Designing a minibinder for Shewanella CcmA

Our target was CcmA, a cell shape determination protein from Shewanella. We used this sequence, which may represent a single domain: MFRQKQPANPLSFIAQECHLTGKLIFSGDVLIAGHVSGDIKAQGNVTIEPNGTVDGDILCRELMIAGQLAGKARCKKITLHEQGIFEGDAYCENIEILDGGQFLGYRHREPLTKTPSES

The site lay toward the end of that chain, on strands that mix hydrophobic, aromatic and basic residues, and on the neighbouring loops. Every structure and binding change here was predicted by a computational model, and none was observed in an experiment.

We began with this 73-residue minibinder: GSKKYAVVELTVRDGEDIKRFRFKFPIKGNLRKTFKKVREEAIEKARKELGIPDLDDNSDNMLPWGIKLIEEN

Here is the predicted structure of the unmutated complex.
Amino acid sequence: MFRQKQPANPLSFIAQECHLTGKLIFSGDVLIAGHVSGDIKAQGNVTIEPNGTVDGDILCRELMIAGQLAGKARCKKITLHEQGIFEGDAYCENIEILDGGQFLGYRHREPLTKTPSES
Amino acid sequence: GSKKYAVVELTVRDGEDIKRFRFKFPIKGNLRKTFKKVREEAIEKARKELGIPDLDDNSDNMLPWGIKLIEEN
């Protein structure tokens, strides 16, 4: 396996024709236009494109859903876009649901580690 | 036939108390627009009942909240 030197937050892309199953681990950002059945752990941000689908759990920094997610998401911020559908549980500090976004399920607050500027 | 509703459930910390709300809204017209409307209406009702005018879905005292769909005859 060839390991490539990456800048901070490299981008991985799962194309619309891809159908992946299993536990997927990414060192940076991920753009999902295809279909994933299983778990995603990313060090950066995850974006589910309008035609993308994920059935399973996502752990990432920030999550944007313009396609479909069925499962659990754990991150700092979730943005559910106009055509986005999220069914399941959101564990996040902040959730922004744009007009048209469909969230079916529960949002749970995740505590943040306080920053030095919060005295 | 059957009637469809969006049910919004809110859990809010009011001082030392935990207050729970369940609001049921009929679904009319555009379903995508309904989600935003019923969420905003439910939060506004909770603001008024608890006297917390700046309560929103990201407030520290907004605990678990959610939306589900139900169908009734």

Its third strand paired with the target's backbone at Gly105 and Arg107. Its first helix lay against the target from Ile97 to Leu104, and a loop reached target Asn94, Ile95, Arg107 and Arg109. Each mutant was built from, and compared with, the best design up to that point, which I'll call the parent sequence.

1. When the binder underwent D60A+I67S, its complex was predicted to form far less readily. Asp60, in the binder's loop, had made a salt bridge to target Arg109, while Ile67, in the third strand, had paired with the backbone of target Gly105. The mutant could not be placed reliably. Alanine cannot form that bridge, and serine favors strands less than isoleucine does, so either substitution could have been responsible.

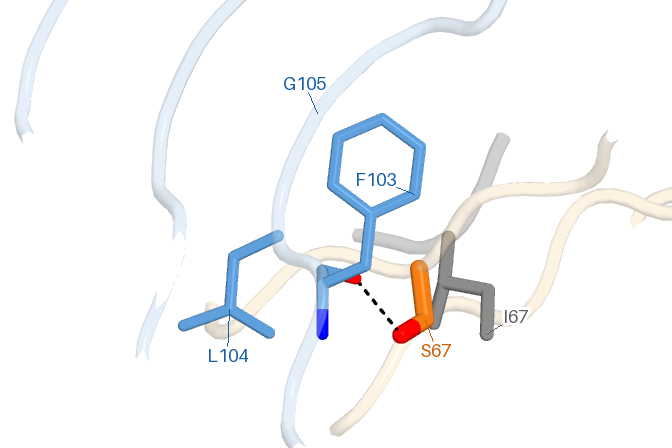
I67S is shown with the old side chain in gray, the new one in orange, and target Phe103, Leu104 and Gly105 in blue. Dashes in these pictures mark polar contacts in a single prediction; the description keeps to bonds found in a majority of the models.

2. The effect of E9Q+M62V on computed binding was strongly negative. Glu9, on the binder's first strand, had lain against target Tyr106 and hydrogen-bonded to it, whereas Met62, in the loop, only grazed target Arg107 and Arg109. No convincing complex emerged. Neutral glutamine may have been a poorer partner for the tyrosine, or branched valine may have distorted the loop.

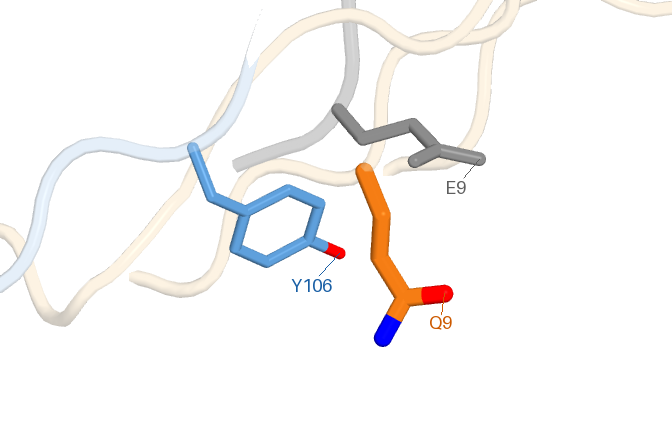
E9Q is shown with target Tyr106.

3. Here K36D+R39N sharply lowered predicted binding. Both positions sat on the binder's first helix, where Lys36 had rested against target Asp99 and Arg39 against target Ile97. With no dependable structure, we could only infer a cause: both side chains became shorter, and an acid near Asp99 would invite repulsion.

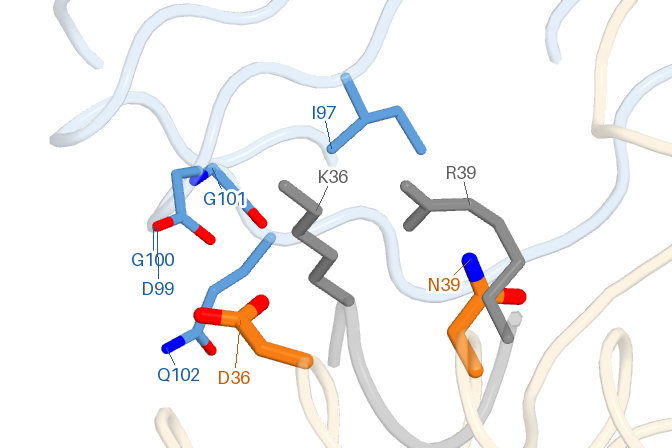
K36D+R39N appears with target Ile97, Asp99 and Gln102.

4. Following L69I, the complex showed essentially unchanged modelled binding, and the parent sequence was kept. Leucine and isoleucine both packed against target Leu104 from the binder's third strand, suggesting that this hydrophobic contact tolerated either shape.

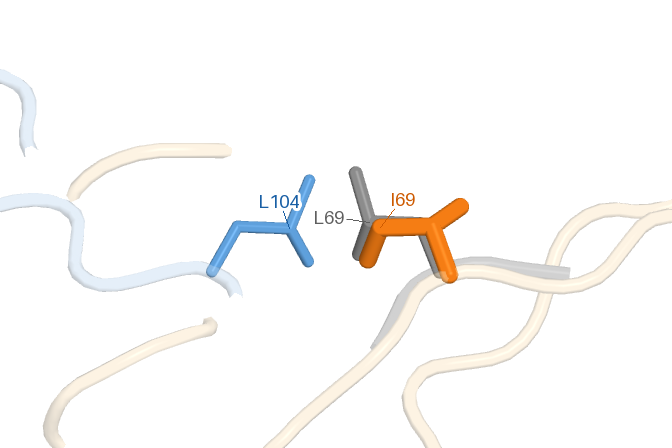
L69I is drawn beside target Leu104.

5. The binder with P64E was predicted to outbind the parent sequence by a wide margin, and the substitution was carried forward. Pro64, in the third strand, had scarcely reached target Arg107 and His108. Glutamate packed against target Tyr106 and His108 and hydrogen-bonded to the histidine. Next door, binder Leu63 gained a backbone hydrogen bond with target Arg109, although binder Arg32 lost contact with target Gln83. Proline lacks an amide hydrogen and fits poorly in strands, so replacing it probably extended the strand pairing as well as supplying a useful side chain.

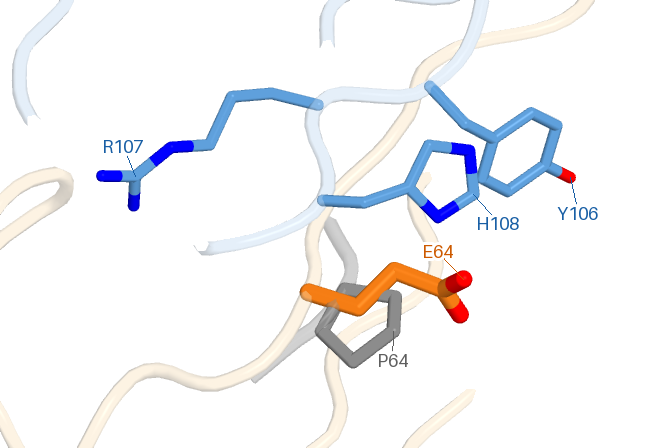
P64E is shown with target Tyr106, Arg107 and His108.

6. The computed outcome of I67E for target engagement was a large loss. Binder Ile67 had paired with target Gly105 through its backbone, which glutamate could do in principle, yet no trustworthy arrangement was found. The side chain therefore seemed to matter, perhaps because a branched hydrophobic residue held the strand in shape.

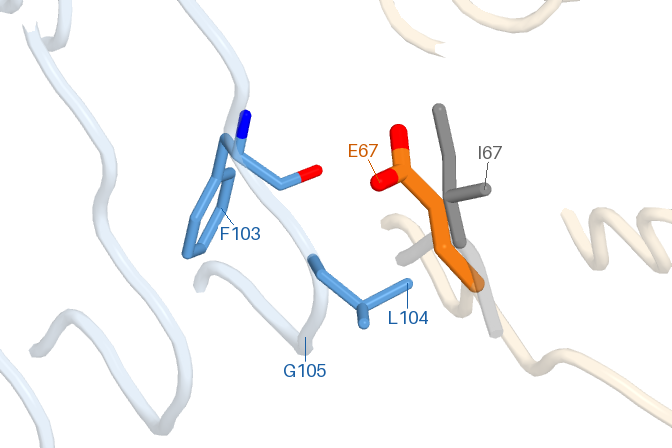
I67E is overlaid on the parent's pose, with target Phe103, Leu104 and Gly105.

7. With R39E+N58M, the complex was expected to form much less readily. Binder Arg39 by now only brushed target Ile97. Asn58, in the binder's loop, had been busier, packing against target Asn94, hydrogen-bonding to the backbone of Ile95 and offering its own backbone to Arg109. The mutant's placement was uncertain. Losing the small polar amide was a plausible cause, but so was reversing a charge on the helix.

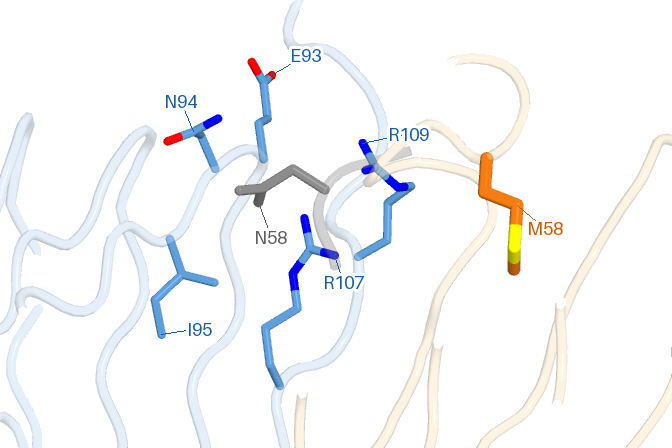
N58M is overlaid on the parent's pose, with target Asn94, Ile95 and Arg109.

8. K36R+S59L had a strongly negative effect on predicted binding. Binder Lys36 had been in marginal contact with target Asp99, and the backbone of binder Ser59 had hydrogen-bonded to target Arg109. No clear binding mode remained. Since arginine preserved the charge, one might suspect the bulky leucine in the loop, though the pair was never separated.

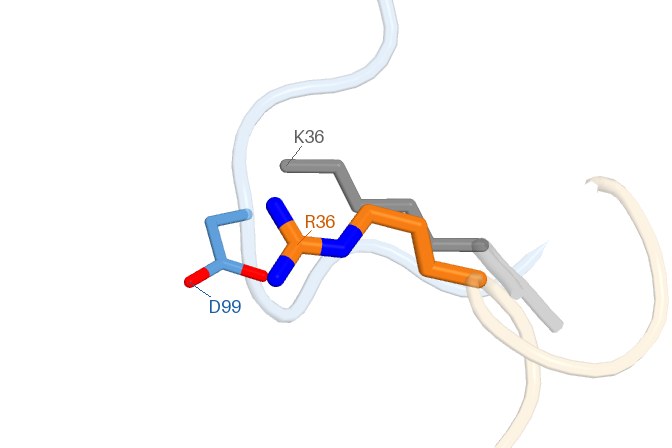
K36R appears with target Asp99.

9. On its own, W65M greatly lowered modelled binding. From the binder's third strand, Trp65 had packed against target Ile97, Phe103 and Arg107 while pairing with the backbone of Arg107. The mutant had no reliable fit. Methionine is hydrophobic too, but its slim, flexible chain presumably could not cover the surface that the broad ring had spanned.

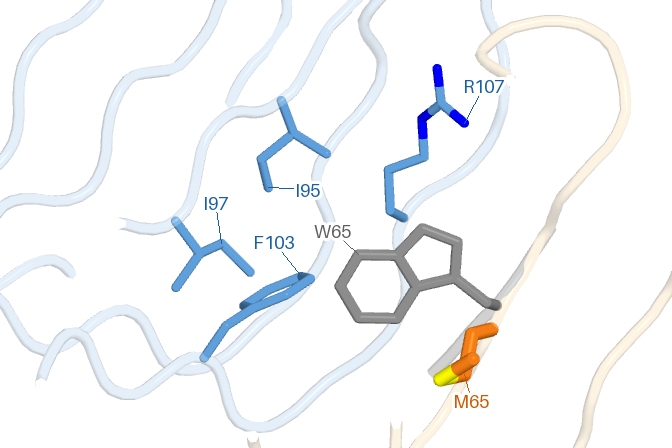
W65M is overlaid on the parent's pose, with target Ile95, Ile97, Phe103 and Arg107.

10. Following N58Q, the complex showed severely impaired predicted binding. The binder's loop kept its hydrogen bonds to target Ile95 and Arg109, and exchanged packing against target Asn94 for a hydrogen bond. Those contacts did not explain so large a loss, although the longer side chain may have strained the loop.

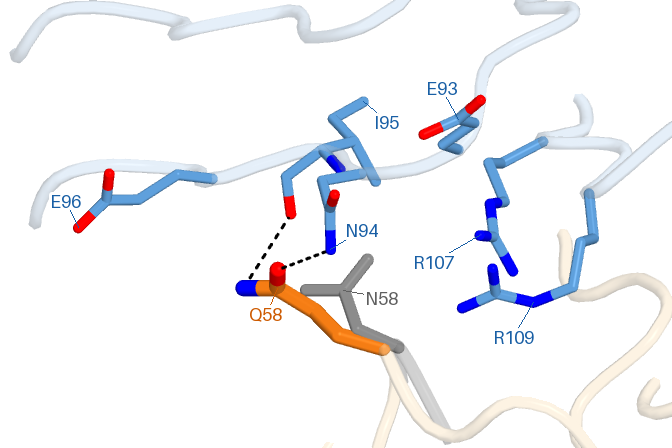
N58Q is drawn with target Asn94, Ile95, Arg107 and Arg109.

11. The binder with K36Y+I67R fell far short of the parent sequence in computed binding. It could not be positioned with confidence, leaving in doubt both the helix's light touch on target Asp99 and the strand's pairing with target Gly105. The result fitted a need for a hydrophobic residue at binder position 67, but the tyrosine could also have contributed.

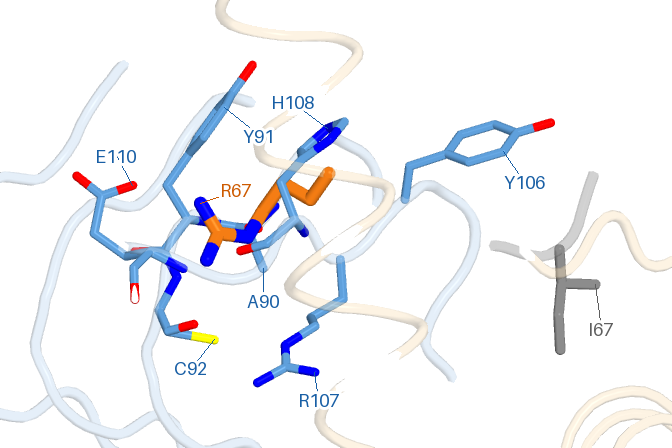
I67R is overlaid on the parent's pose, with target residues including Tyr91, Tyr106 and His108.

12. For N58D, the predicted outcome was a loss of engagement, though a smaller one than with glutamine. Aspartate kept the packing against target Asn94 and the bond to the Ile95 backbone. It added a hydrogen bond to target Asn94 and a salt bridge to Arg107, but its backbone no longer bonded to Arg109. The new contacts did not pay off, perhaps because this loop position needed asparagine's neutral amide as well as its size.

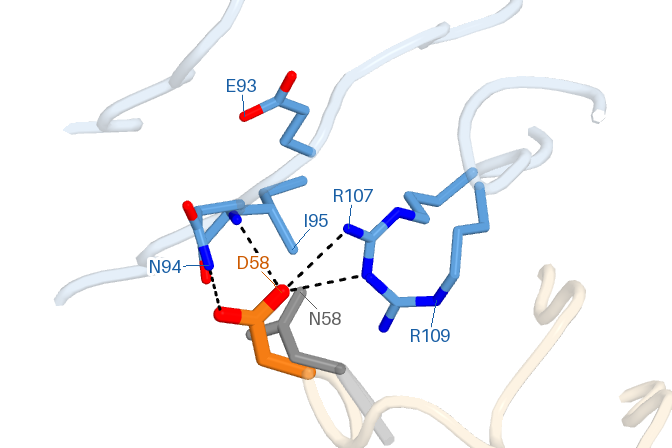
N58D is shown with target Asn94, Ile95, Arg107 and Arg109.

13. After R39Y+L63I, the complex was predicted to form far less readily. Tyr39, on the binder's helix, packed against target Ile97, which arginine had hardly touched, and binder Ile63 kept the backbone pairing with target Arg109. Binder Lys36 and Asn58 even gained contacts, with target Ile97 and Arg107 respectively. Nothing in these contacts accounted for the decline.

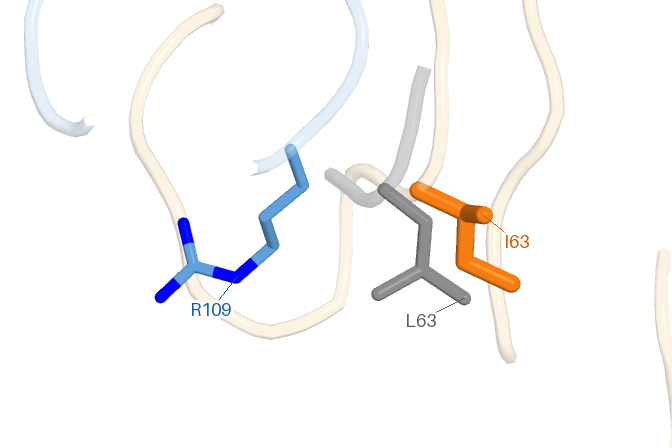
L63I appears beside target Arg109.

14. The effect of N58F+L69I on modelled binding was heavily negative, and no credible complex was obtained. L69I alone had been neutral in an earlier parent, preserving the contact with target Leu104, so suspicion fell on binder Phe58. Its ring could not reproduce asparagine's hydrogen bond to target Ile95 and may have crowded target Asn94.

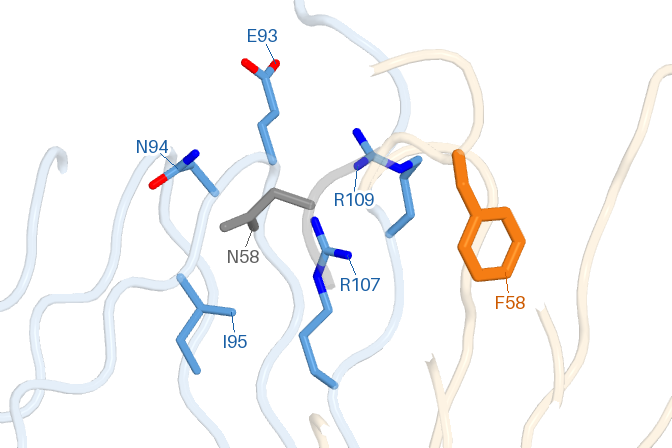
N58F is overlaid on the parent's pose, with target Asn94, Ile95 and Arg109.

15. Here I67N+K68L lowered predicted binding steeply. In the binder's third strand, Ile67 had paired with target Gly105, while Lys68 merely skimmed target Leu104 and Tyr106. The new arrangement was too uncertain to read. Another polar replacement for Ile67 was the likelier cause, although K68L was not tested alone.

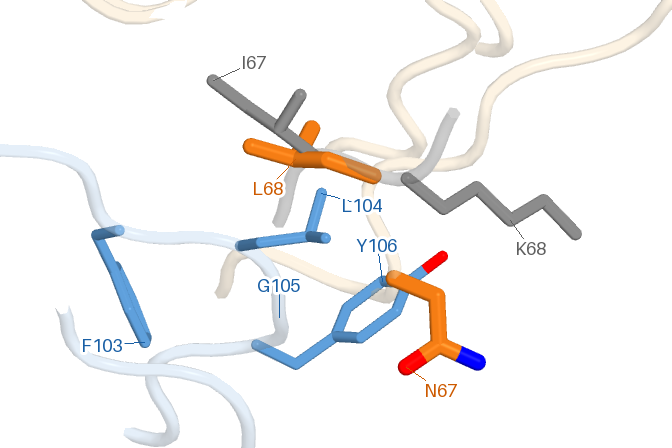
I67N+K68L is overlaid on the parent's pose, with target Phe103 through Tyr106.

16. Following F35L+L63D, the complex showed improved predicted binding, and both substitutions were kept. On the binder's helix, Phe35 had packed against target Gln102 and Leu104, and leucine retained only the Gln102 contact. In the strand, Asp63 preserved the backbone pairing with target Arg109. Its negative charge may have suited that basic neighbourhood, but it formed no salt bridge, and neither substitution could be credited separately.

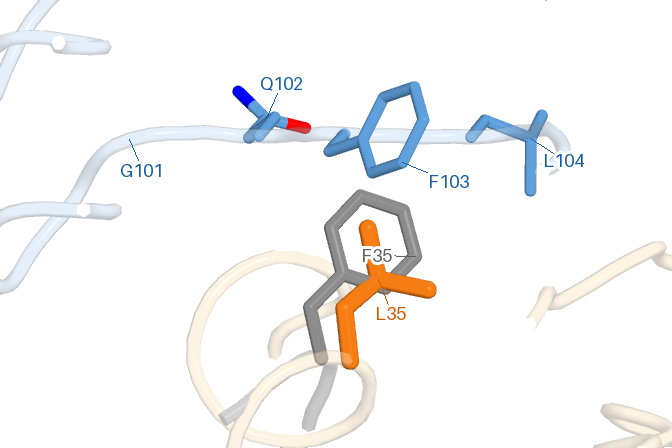
F35L is drawn with target Gln102, Phe103 and Leu104.

The best design overall carried F35L+L63D+P64E, had a confidently modelled interface, and was predicted to bind far better than the starting design. This was its sequence: GSKKYAVVELTVRDGEDIKRFRFKFPIKGNLRKTLKKVREEAIEKARKELGIPDLDDNSDNMDEWGIKLIEEN

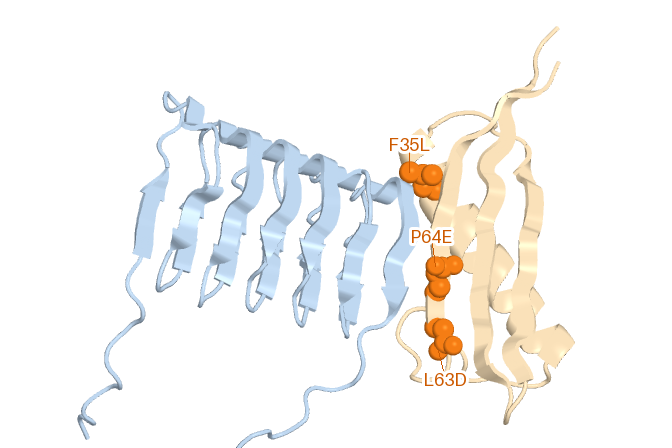
The whole final complex is shown with the target in pale blue, the binder in pale orange, and the side chains that differ from the start as orange spheres.

So what did this target want? The predictions favored a binder strand pairing through positions 63, 65 and 67 with target Arg109, Arg107 and Gly105. Along that strand, they preferred glutamate to proline at 64, beside target Tyr106 and His108, and tryptophan's broad ring at 65, over target Ile97 and Phe103. Target Leu104 was met by isoleucine at 67 and by either leucine or isoleucine at 69. Aspartate at 63 and leucine at 35 were favored as a pair.

Beyond the strand, the predictions favored asparagine's short, neutral amide at binder position 58, against target Asn94 and Ile95. The best design also matched binder Glu9 with target Tyr106, Lys36 with Asp99 and Asp60 with Arg109, although those positions were only ever changed alongside others. The changes to avoid were a polar or charged residue at 67, a slimmer side chain at 65, and a larger or charged one at 58. Added contacts alone were no assurance of better predicted binding.